# Fitting a nanobody to a putative bacterial antitoxin

The starting design is a nanobody (VHH) directed at a putative toxin-antitoxin system antitoxin component from bacteria, of the TIGR02293 family. All structures and binding effects here are a model's informed guesses, not measurements.

Target sequence: MTTLESAVLDATRAEEQILSGIEWAEAEHLAGWLDISILRLAELLQIPPATMTRRKAQGRFTVNESERIVRLARLWFLACQATGSTPGARSWLKRPQYGLNGRVPLEVARLEVGARSVENLLQRIHYGILA

Starting nanobody: QVQLQESGGGLVQAGGSLRLSCAASGSIKGFISVGWYRQAPGKLRELVAAIFITGSINYADSVKGRFTISRDNAKNTVYLQMNSLKAEDTAVYYCNARKLFGGGTISYWGQGTQVTVSS

The predicted pose of the binder on its target:
Amino acid sequence: MTTLESAVLDATRAEEQILSGIEWAEAEHLAGWLDISILRLAELLQIPPATMTRRKAQGRFTVNESERIVRLARLWFLACQATGSTPGARSWLKRPQYGLNGRVPLEVARLEVGARSVENLLQRIHYGILA
Amino acid sequence: QVQLQESGGGLVQAGGSLRLSCAASGSIKGFISVGWYRQAPGKLRELVAAIFITGSINYADSVKGRFTISRDNAKNTVYLQMNSLKAEDTAVYYCNARKLFGGGTISYWGQGTQVTVSS
């Protein structure tokens, strides 16, 4: 089980891992789950390409970058839960959603307020609460 | 609400094997994790093995190489194959399934099945 998987199950572990800095390998896991390039992941995380290259060499992200990684990973897991499959989660996160006024979840989630909207929508979908 | 029912526990000699099953009353595909915990007398309940929704698996260090977790989504069943059993594996084994809710998780538990390993 990866660090990001542990973090989603336990907020205390998430805090510890964010403060220690998420390892580079976890960004590779997240990009692989989403089926996107590392460059595209950097864009979604608002990490400049030169900085991303340095993080690969360093092996770890900063605290602020790590928070954005864990935030995006949580949306991935919520999408897996809501759709019941990893292909379903990829498709849902990449397509325009009526519940987001036609916006694409991955694009909206670049900002904290957008990530909260995506999470709320996924929770409403999974538990059957009004959207 | 999912109901979980364990089976396959019992008495076995050290070095032996048991296979536990956990039948769910509904689909297990929408759970972030499914797995097994155990509680020995006088101890806290501890993780034994879990399968995460991505397919990745986590084992407690004490059971790695001896226990194998698997699932059959079509049958809504989770399995724990326990080989090379030791007296320290004696416990009540509980099936667990988790969903993400709010900022935390909701857990569903079975009633437990006793595993006793004799010397």
């Amino acid at each position: 089980m990866t660090t990001l998987e542990s973090a989603v199950l336990d907020a205390t572990r998430a805090e510890e891992q964010i403060l220690s800095g998420i390892e580079w390998a976890e960004a590779e896991h997240l990009a692989g789950w989403l089926d996107i390039s590392i460059l595209r992941l950097a864009e979604l995380l608002q990490i400049p390409p030169a900085t991303m290259t340095r993080r690969k060499a360093q092996g770890r992200f900063t605290v602020n970058e790590s928070e954005r990684i864990v935030r995006l990973a949580r949306l991935w897991f919520l999408a897996c839960q809501a759709t019941g499959s990893t292909p379903g989660a990829r498709s849902w996160l990449k397509r325009p959603q009526y519940g987001l006024n036609g916006r694409v979840p991955l694009e909206v989630a670049r900002l904290e307020v957008g990530a909260r909207s995506v999470e709320n929508l996924l929770q409403r979908i999974h538990y059957g609460i009004l959207a | 609400q999912v109901q979980l029912q364990e089976s396959g526990g019992g008495l076995v000699q050290a070095g032996g094997s048991l296979r536990l099953s956990c039948a769910a009353s509904g689909s297990i595909k929408g759970f972030i994790s499914v797995g097994w915990y155990r509680q020995a007398p006088g101890k806290l309940r501890e993780l034994v093995a879990a399968i995460f929704i991505t397919g990745s698996i986590n084992y407690a260090d004490s059971v790695k190489g001896r226990f194998t977790i698997s699932r059959d989504n079509a049958k809504n069943t989770v399995y724990l194959q326990m080989n090379s059993l030791k007296a320290e594996d004696t416990a009540v084994y509980y099936c667990n399934a988790r969903k993400l809710f709010g900022g935390g998780t909701i857990s569903y538990w079975g009633q437990g099945t006793q595993v006793t390993v004799s010397s």

Residues are numbered sequentially along each chain, without an antibody numbering scheme. The nanobody sets all three CDR loops against a mostly helical surface. I32 in CDR1 and F52 in CDR2 both meet target L9 and F77. Also in CDR2, I53 lies against target C80 and Q81, while T54 and S56 hydrogen-bond to target E5. In CDR3, L100 contacts target V8, F77 and L78, and K99 and F101 flank target Y127.

Each mutant is built on and compared with the template, meaning the best design so far.

## 1. F52W

If F52W were the only difference from the template, would binding remain the same?

Prediction: Yes, about the same, so the template is unchanged.

In CDR2, F52 covers target M1, E5, V8, L9 and F77. Tryptophan keeps all but V8. Around it, the nanobody gains contacts with target Q81, W76 and L9, but I32 leaves target F77, K99 leaves target H126, and T54 loses its hydrogen bond to target E5. The gains and losses may roughly cancel.

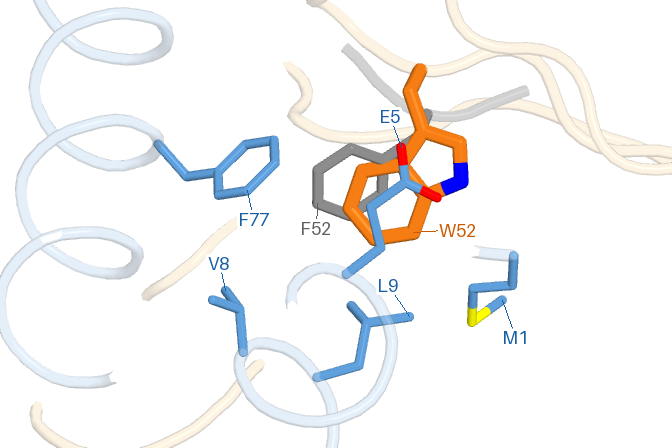
F52W beside target M1, E5, V8, L9 and F77, with the old side chain gray, the new one orange and target residues blue. These views use one predicted model apiece and draw its polar contacts as dashes; only those that persist from model to model count as bonds in the text.

## 2. I53L

In short, what is the expected effect of I53L on binding?

Prediction: It should diminish binding, and the template keeps I53.

This CDR2 isoleucine touches target C80 and Q81, whereas leucine reaches only C80. Nanobody T54 also loses target W33, and G102 loses its backbone hydrogen bond to target R74. The two side chains are equally large and similarly hydrophobic, so isoleucine's branch close to the backbone probably suits this helix better.

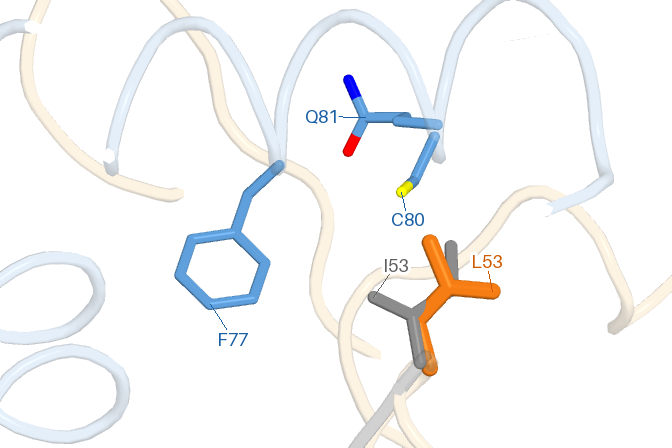
I53L with target F77, C80 and Q81.

## 3. F101Y

Does the F101Y mutant retain less affinity for the target than the template?

Prediction: No, it retains about the same, and F101 stays.

Either ring at this CDR3 position rests against target Y127. The added hydroxyl finds no hydrogen-bond partner on the target, which suggests that the shared aromatic ring does the work.

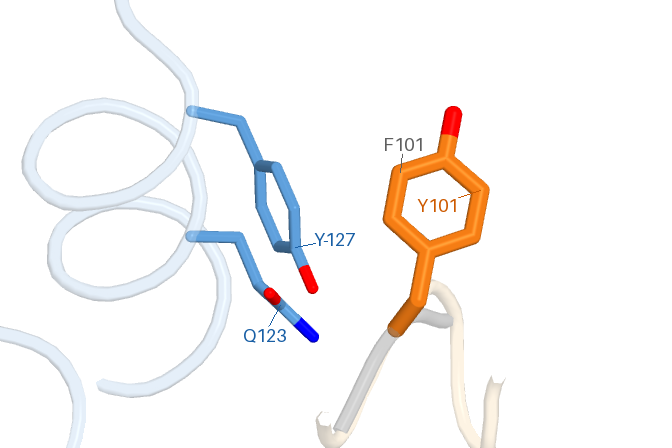
F101Y with target Q123 and Y127.

## 4. I32Y

Which direction does affinity move with I32Y?

Prediction: Sharply downward. The template keeps I32.

In CDR1, I32 sits against target L9 and F77. Tyrosine keeps both, adds target V8 and hydrogen-bonds to the backbone of target E5, while nanobody K99 loses target H126. These contacts alone do not explain so large a drop. One possibility is that a long, rigid ring with a polar tip fits poorly where a compact hydrophobic side chain sat.

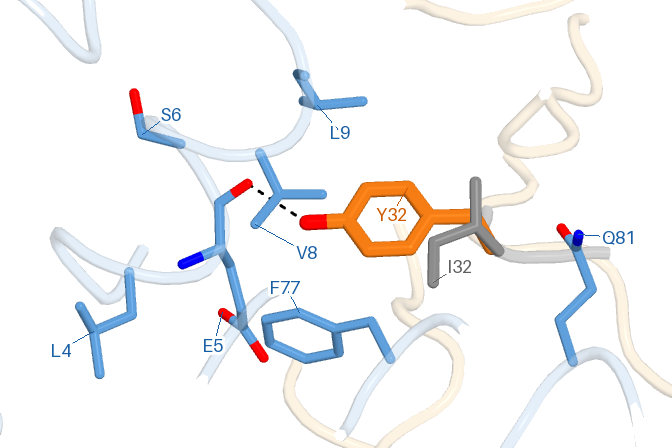
I32Y with target E5, V8, L9, F77 and Q81.

## 5. G30K

Is it true that G30K would impair recognition of the target?

Prediction: Not true; recognition stays about steady, and the replacement is not kept.

With no side chain, G30 in CDR1 only grazes target Q81 and H126. Lysine extends to lie against target G84 and H126. There is evidently room here, but a flexible chain may gain too little from these contacts to pay for being held still.

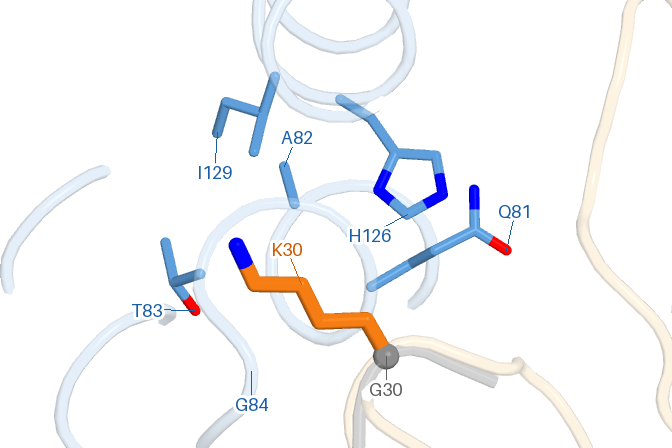
G30K with target Q81, G84 and H126.

## 6. F52M

Would binding stay the same if F52M were the sole change?

Prediction: Yes, it would be much the same. F52 remains in the template.

Methionine retains target E5 and L9 but gives up the ring's contacts with M1, V8 and F77. Nanobody I53 now reaches target F77 and T54 reaches target W76, perhaps in compensation. Taken with F52W, this suggests that position 52 accepts sizeable hydrophobic side chains of differing shapes.

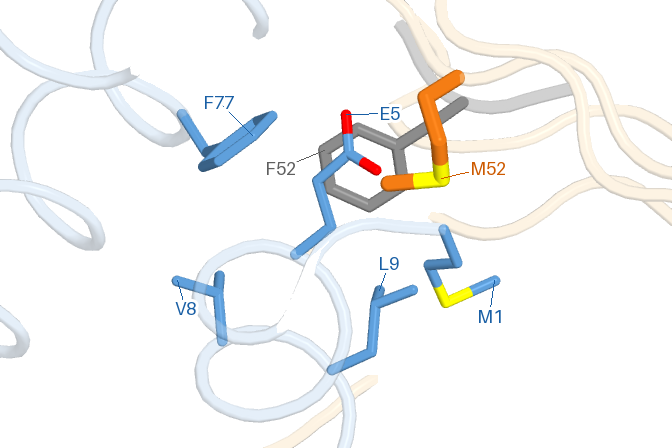
F52M with target M1, E5, V8, L9 and F77.

## 7. G102F

What effect is G102F expected to have on binding?

Prediction: Essentially none, so the template stands.

The backbone of G102 in CDR3 hydrogen-bonds to target R74. Phenylalanine instead contacts target N120, Q123 and A131, and the backbone of neighboring F101 takes over the bond to R74. The loop seems able to accommodate the ring, without a net benefit from the extra surface it covers.

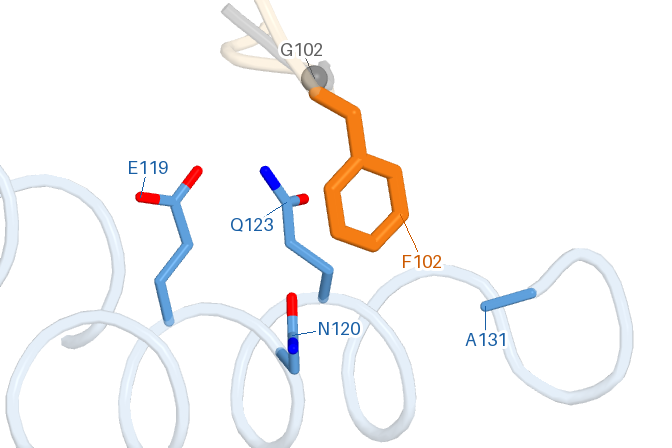
G102F with target E119, N120, Q123 and A131.

## 8. S56Y

Does S56Y leave the nanobody with less affinity than the template has?

Prediction: No, affinity is about level. S56 stays.

This CDR2 serine hydrogen-bonds to target E5. Tyrosine trades that bond for packing against target T3 and E5. Meanwhile nanobody I53 gains target F77, and F52 loses target M1. The serine's bond appears dispensable, at least when other contacts replace it.

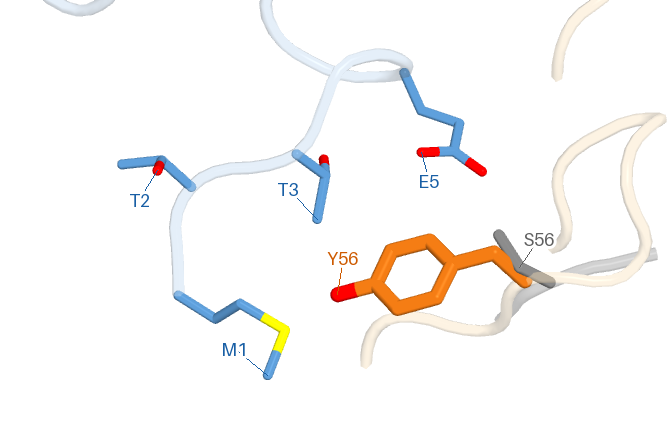
S56Y with target M1, T2, T3 and E5.

## 9. K29R

Which way does K29R shift affinity?

Prediction: Hardly at all, and the template is unchanged.

K29 in CDR1 just brushes G84, which lies in a target loop. Arginine makes fuller contact with the same residue. It preserves the positive charge but forms no salt bridge to the target, so the swap probably changes little at this edge of the interface.

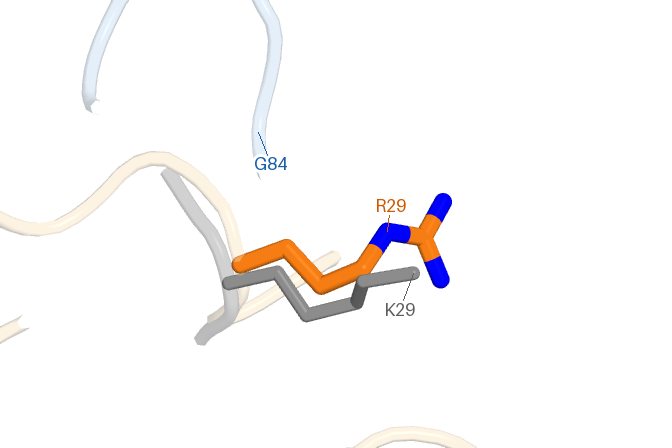
K29R next to target G84.

## 10. S33I

True or false: S33I would impair recognition of the target?

Prediction: False; recognition would improve. This mutant becomes the template.

The nanobody's S33, in CDR1, has no consistent contact with the target. Isoleucine reaches target L9, and nanobody L100 adds side-on packing against target Q81. The likely benefit comes from exchanging a small polar group for a hydrophobic one, which joins nanobody I32, F52 and T105 in enclosing the exposed leucine.

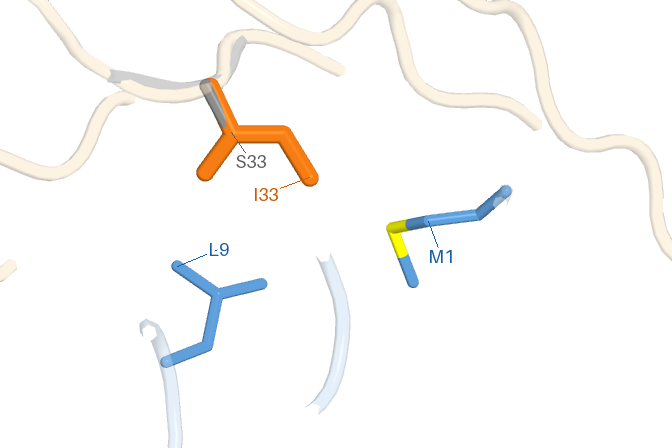
S33I with target M1 and L9.

## 11. T54N

If T54N were the only difference from the template, now carrying S33I, would binding remain the same?

Prediction: No, it would decrease greatly. T54 is retained.

In CDR2, threonine both hydrogen-bonds to target E5 and touches target F77. Asparagine keeps only the F77 contact. Nanobody F52 also loses target V8 and L100 loses its packing against target Q81, although G102 gains a backbone hydrogen bond to target Q123.

The missing E5 bond may not be the whole cause, since F52W lost it at no predicted cost. Asparagine also lacks threonine's methyl group and may put a poorly satisfied amide beside the target's aromatic ring.

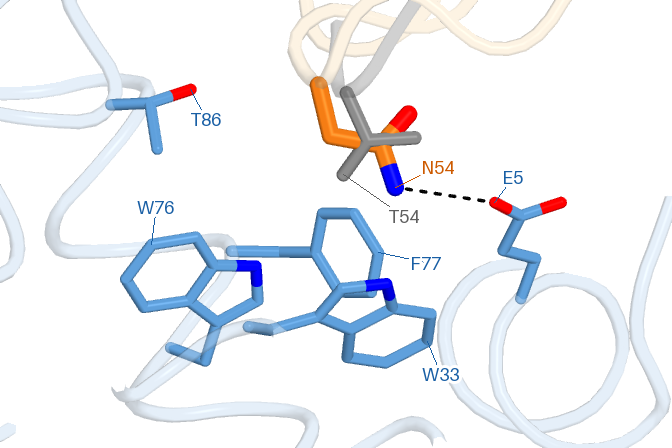
T54N with target E5, W33, W76, F77 and T86.

## 12. G103S

Briefly, how should G103S affect binding?

Prediction: It should have no appreciable effect, and it is not carried forward.

G103 in CDR3 makes only glancing contact with target A11 and R74. Serine likewise just skims R74, with no new hydrogen bond. The loop apparently does not depend on glycine's flexibility here.

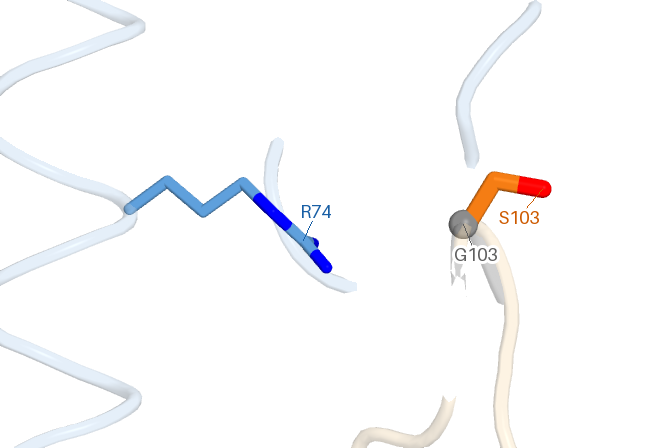
G103S next to target R74.

## 13. G103Y

Does the G103Y mutant hold less affinity than the template?

Prediction: No, it holds about as much. G103 stays.

Unlike glycine or serine, tyrosine is large enough to lie against target R74. Aromatic rings often pair well with arginine, but this contact brings no evident advantage. With such different sizes tolerated, position 103 looks peripheral.

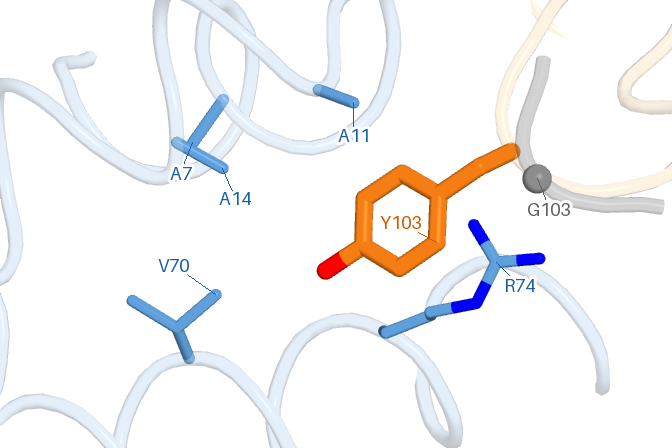
G103Y with target A7, A11, A14, V70 and R74.

## 14. G30H

In which direction does G30H move affinity?

Prediction: Upward. The template now carries S33I + G30H.

Where the CDR1 glycine scarcely reached the target, histidine lies against target G84 and H126 and hydrogen-bonds to the backbone of target Q81. This is where a target helix ends, a setting that often leaves backbone carbonyls available. Lysine reached G84 and H126 in an earlier template without a predicted gain, so the compact ring, its hydrogen bond or both may make the difference.

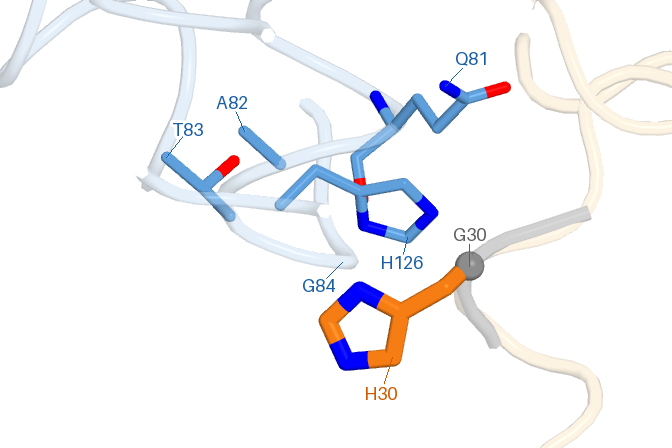
G30H with target Q81, A82, T83, G84 and H126.

## 15. H30R

Would it be true to say that H30R impairs recognition?

Prediction: True, recognition would be impaired. The template keeps H30.

Arginine preserves the contacts with target G84 and H126, but its hydrogen bond goes to the backbone of target A82 instead of Q81. Nanobody I32 gains target V8 and T54 gains target W33, so lost packing is no explanation. As with lysine, a long, flexible, positively charged chain may suit this spot less well than a ring.

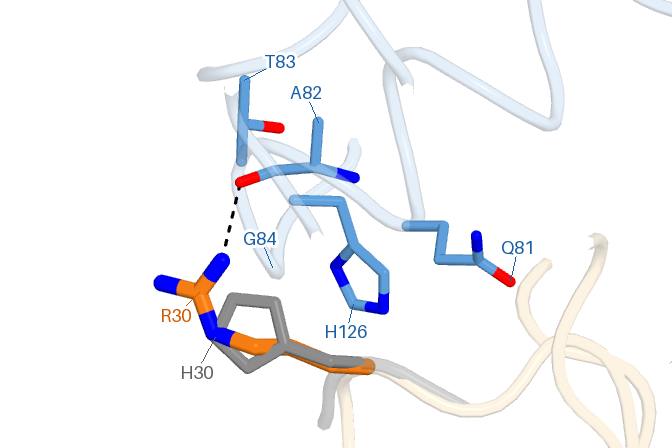
H30R with target Q81, A82, T83, G84 and H126.

## 16. H30Y

With H30Y as the only change, would binding hold where it is?

Prediction: Yes, approximately, and H30 stays in place.

Tyrosine gives up the hydrogen bond to target Q81 but spreads over target A82 and T83 as well as G84 and H126. Broader packing may make up for the bond. The feature shared by the two best-performing residues at position 30 is a flat aromatic ring.

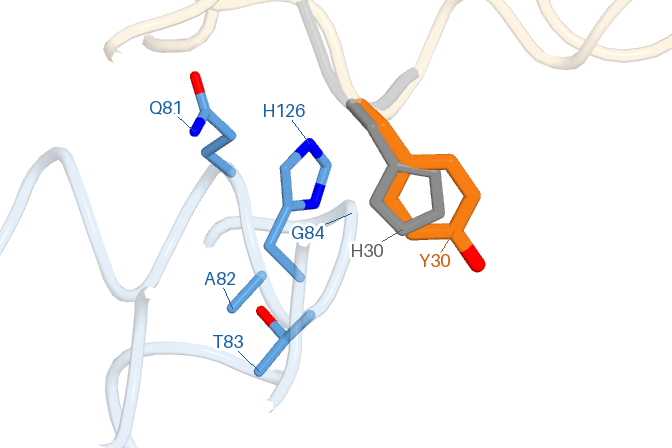
H30Y with target Q81, A82, T83, G84 and H126.

## 17. K29S

What is K29S expected to do to binding?

Prediction: Little or nothing, so K29 is kept.

In this template the CDR1 lysine touches target G84, and the much shorter serine does too. Nanobody H30 adds target T83, and T54 adds target W33. Together with K29R, this implies that neither length nor positive charge matters much at position 29.

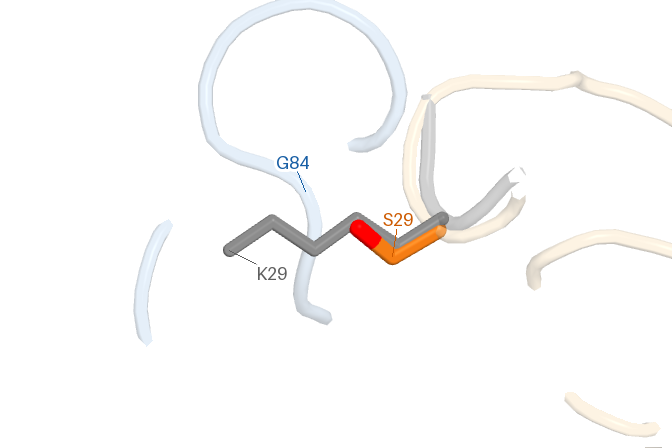
K29S next to target G84.

## 18. L100K

Does the L100K mutant retain less affinity than the template?

Prediction: Yes, it retains less. L100 stays.

This CDR3 leucine nestles among target V8, F77 and L78, while its backbone hydrogen-bonds to target Q81 and Y127. Lysine keeps those bonds and adds one to the backbone of target V8, but loses F77. Nanobody I32 gains target Q81 and T54 gains target W33. These additions probably cannot offset placing a charge in a hydrophobic recess and losing leucine's branched fit.

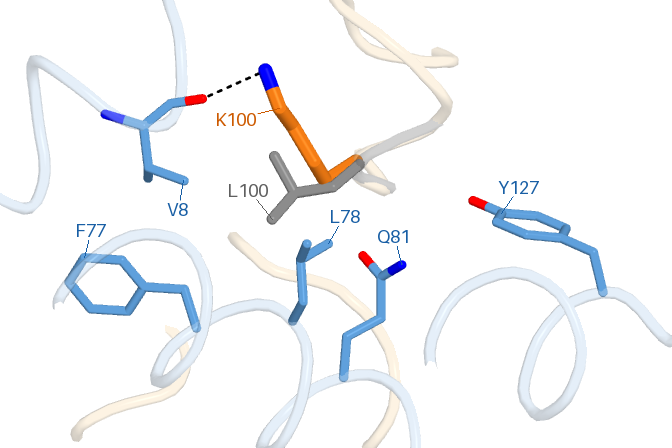
L100K with target V8, F77, L78, Q81 and Y127.

## The resulting design

The best design overall is S33I + G30H, with both replacements in CDR1. It is predicted to bind far better than the starting nanobody, and its interface is modelled with confidence.

Final nanobody: QVQLQESGGGLVQAGGSLRLSCAASGSIKHFIIVGWYRQAPGKLRELVAAIFITGSINYADSVKGRFTISRDNAKNTVYLQMNSLKAEDTAVYYCNARKLFGGGTISYWGQGTQVTVSS

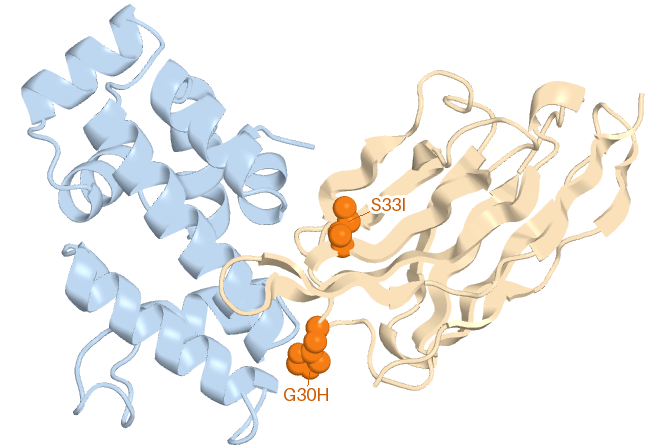
The whole final complex, with the target pale blue, the nanobody pale orange and the side chains that differ from the start as orange spheres.

## What does this target want from a binder?

The predictions favor close hydrophobic coverage of target V8, L9, F77 and L78. On the nanobody, that means compact aliphatic side chains at I32, I33 and L100, with a sizeable hydrophobic residue at 52, where phenylalanine, tryptophan and methionine fare alike. In CDR2 they favor isoleucine at 53, against target C80 and Q81, and threonine at 54, bridging target E5 and F77.

Near target G84 and H126, they favor a ring at nanobody position 30, either histidine or tyrosine. CDR3 completes the modelled interface with backbone hydrogen bonds to target R74, Q81, Q123 and Y127, and an aromatic residue at 101 against Y127. Nanobody positions 29, 56, 102 and 103 tolerate the replacements tried but gain nothing from them.

The predictions argue most strongly against tyrosine at 32 and asparagine at 54, and also against leucine at 53, arginine at 30 and lysine at 100. An extra contact or hydrogen bond is not enough on its own: the modelled gains come where a well-fitting side chain fills unused space and leaves the central packing intact.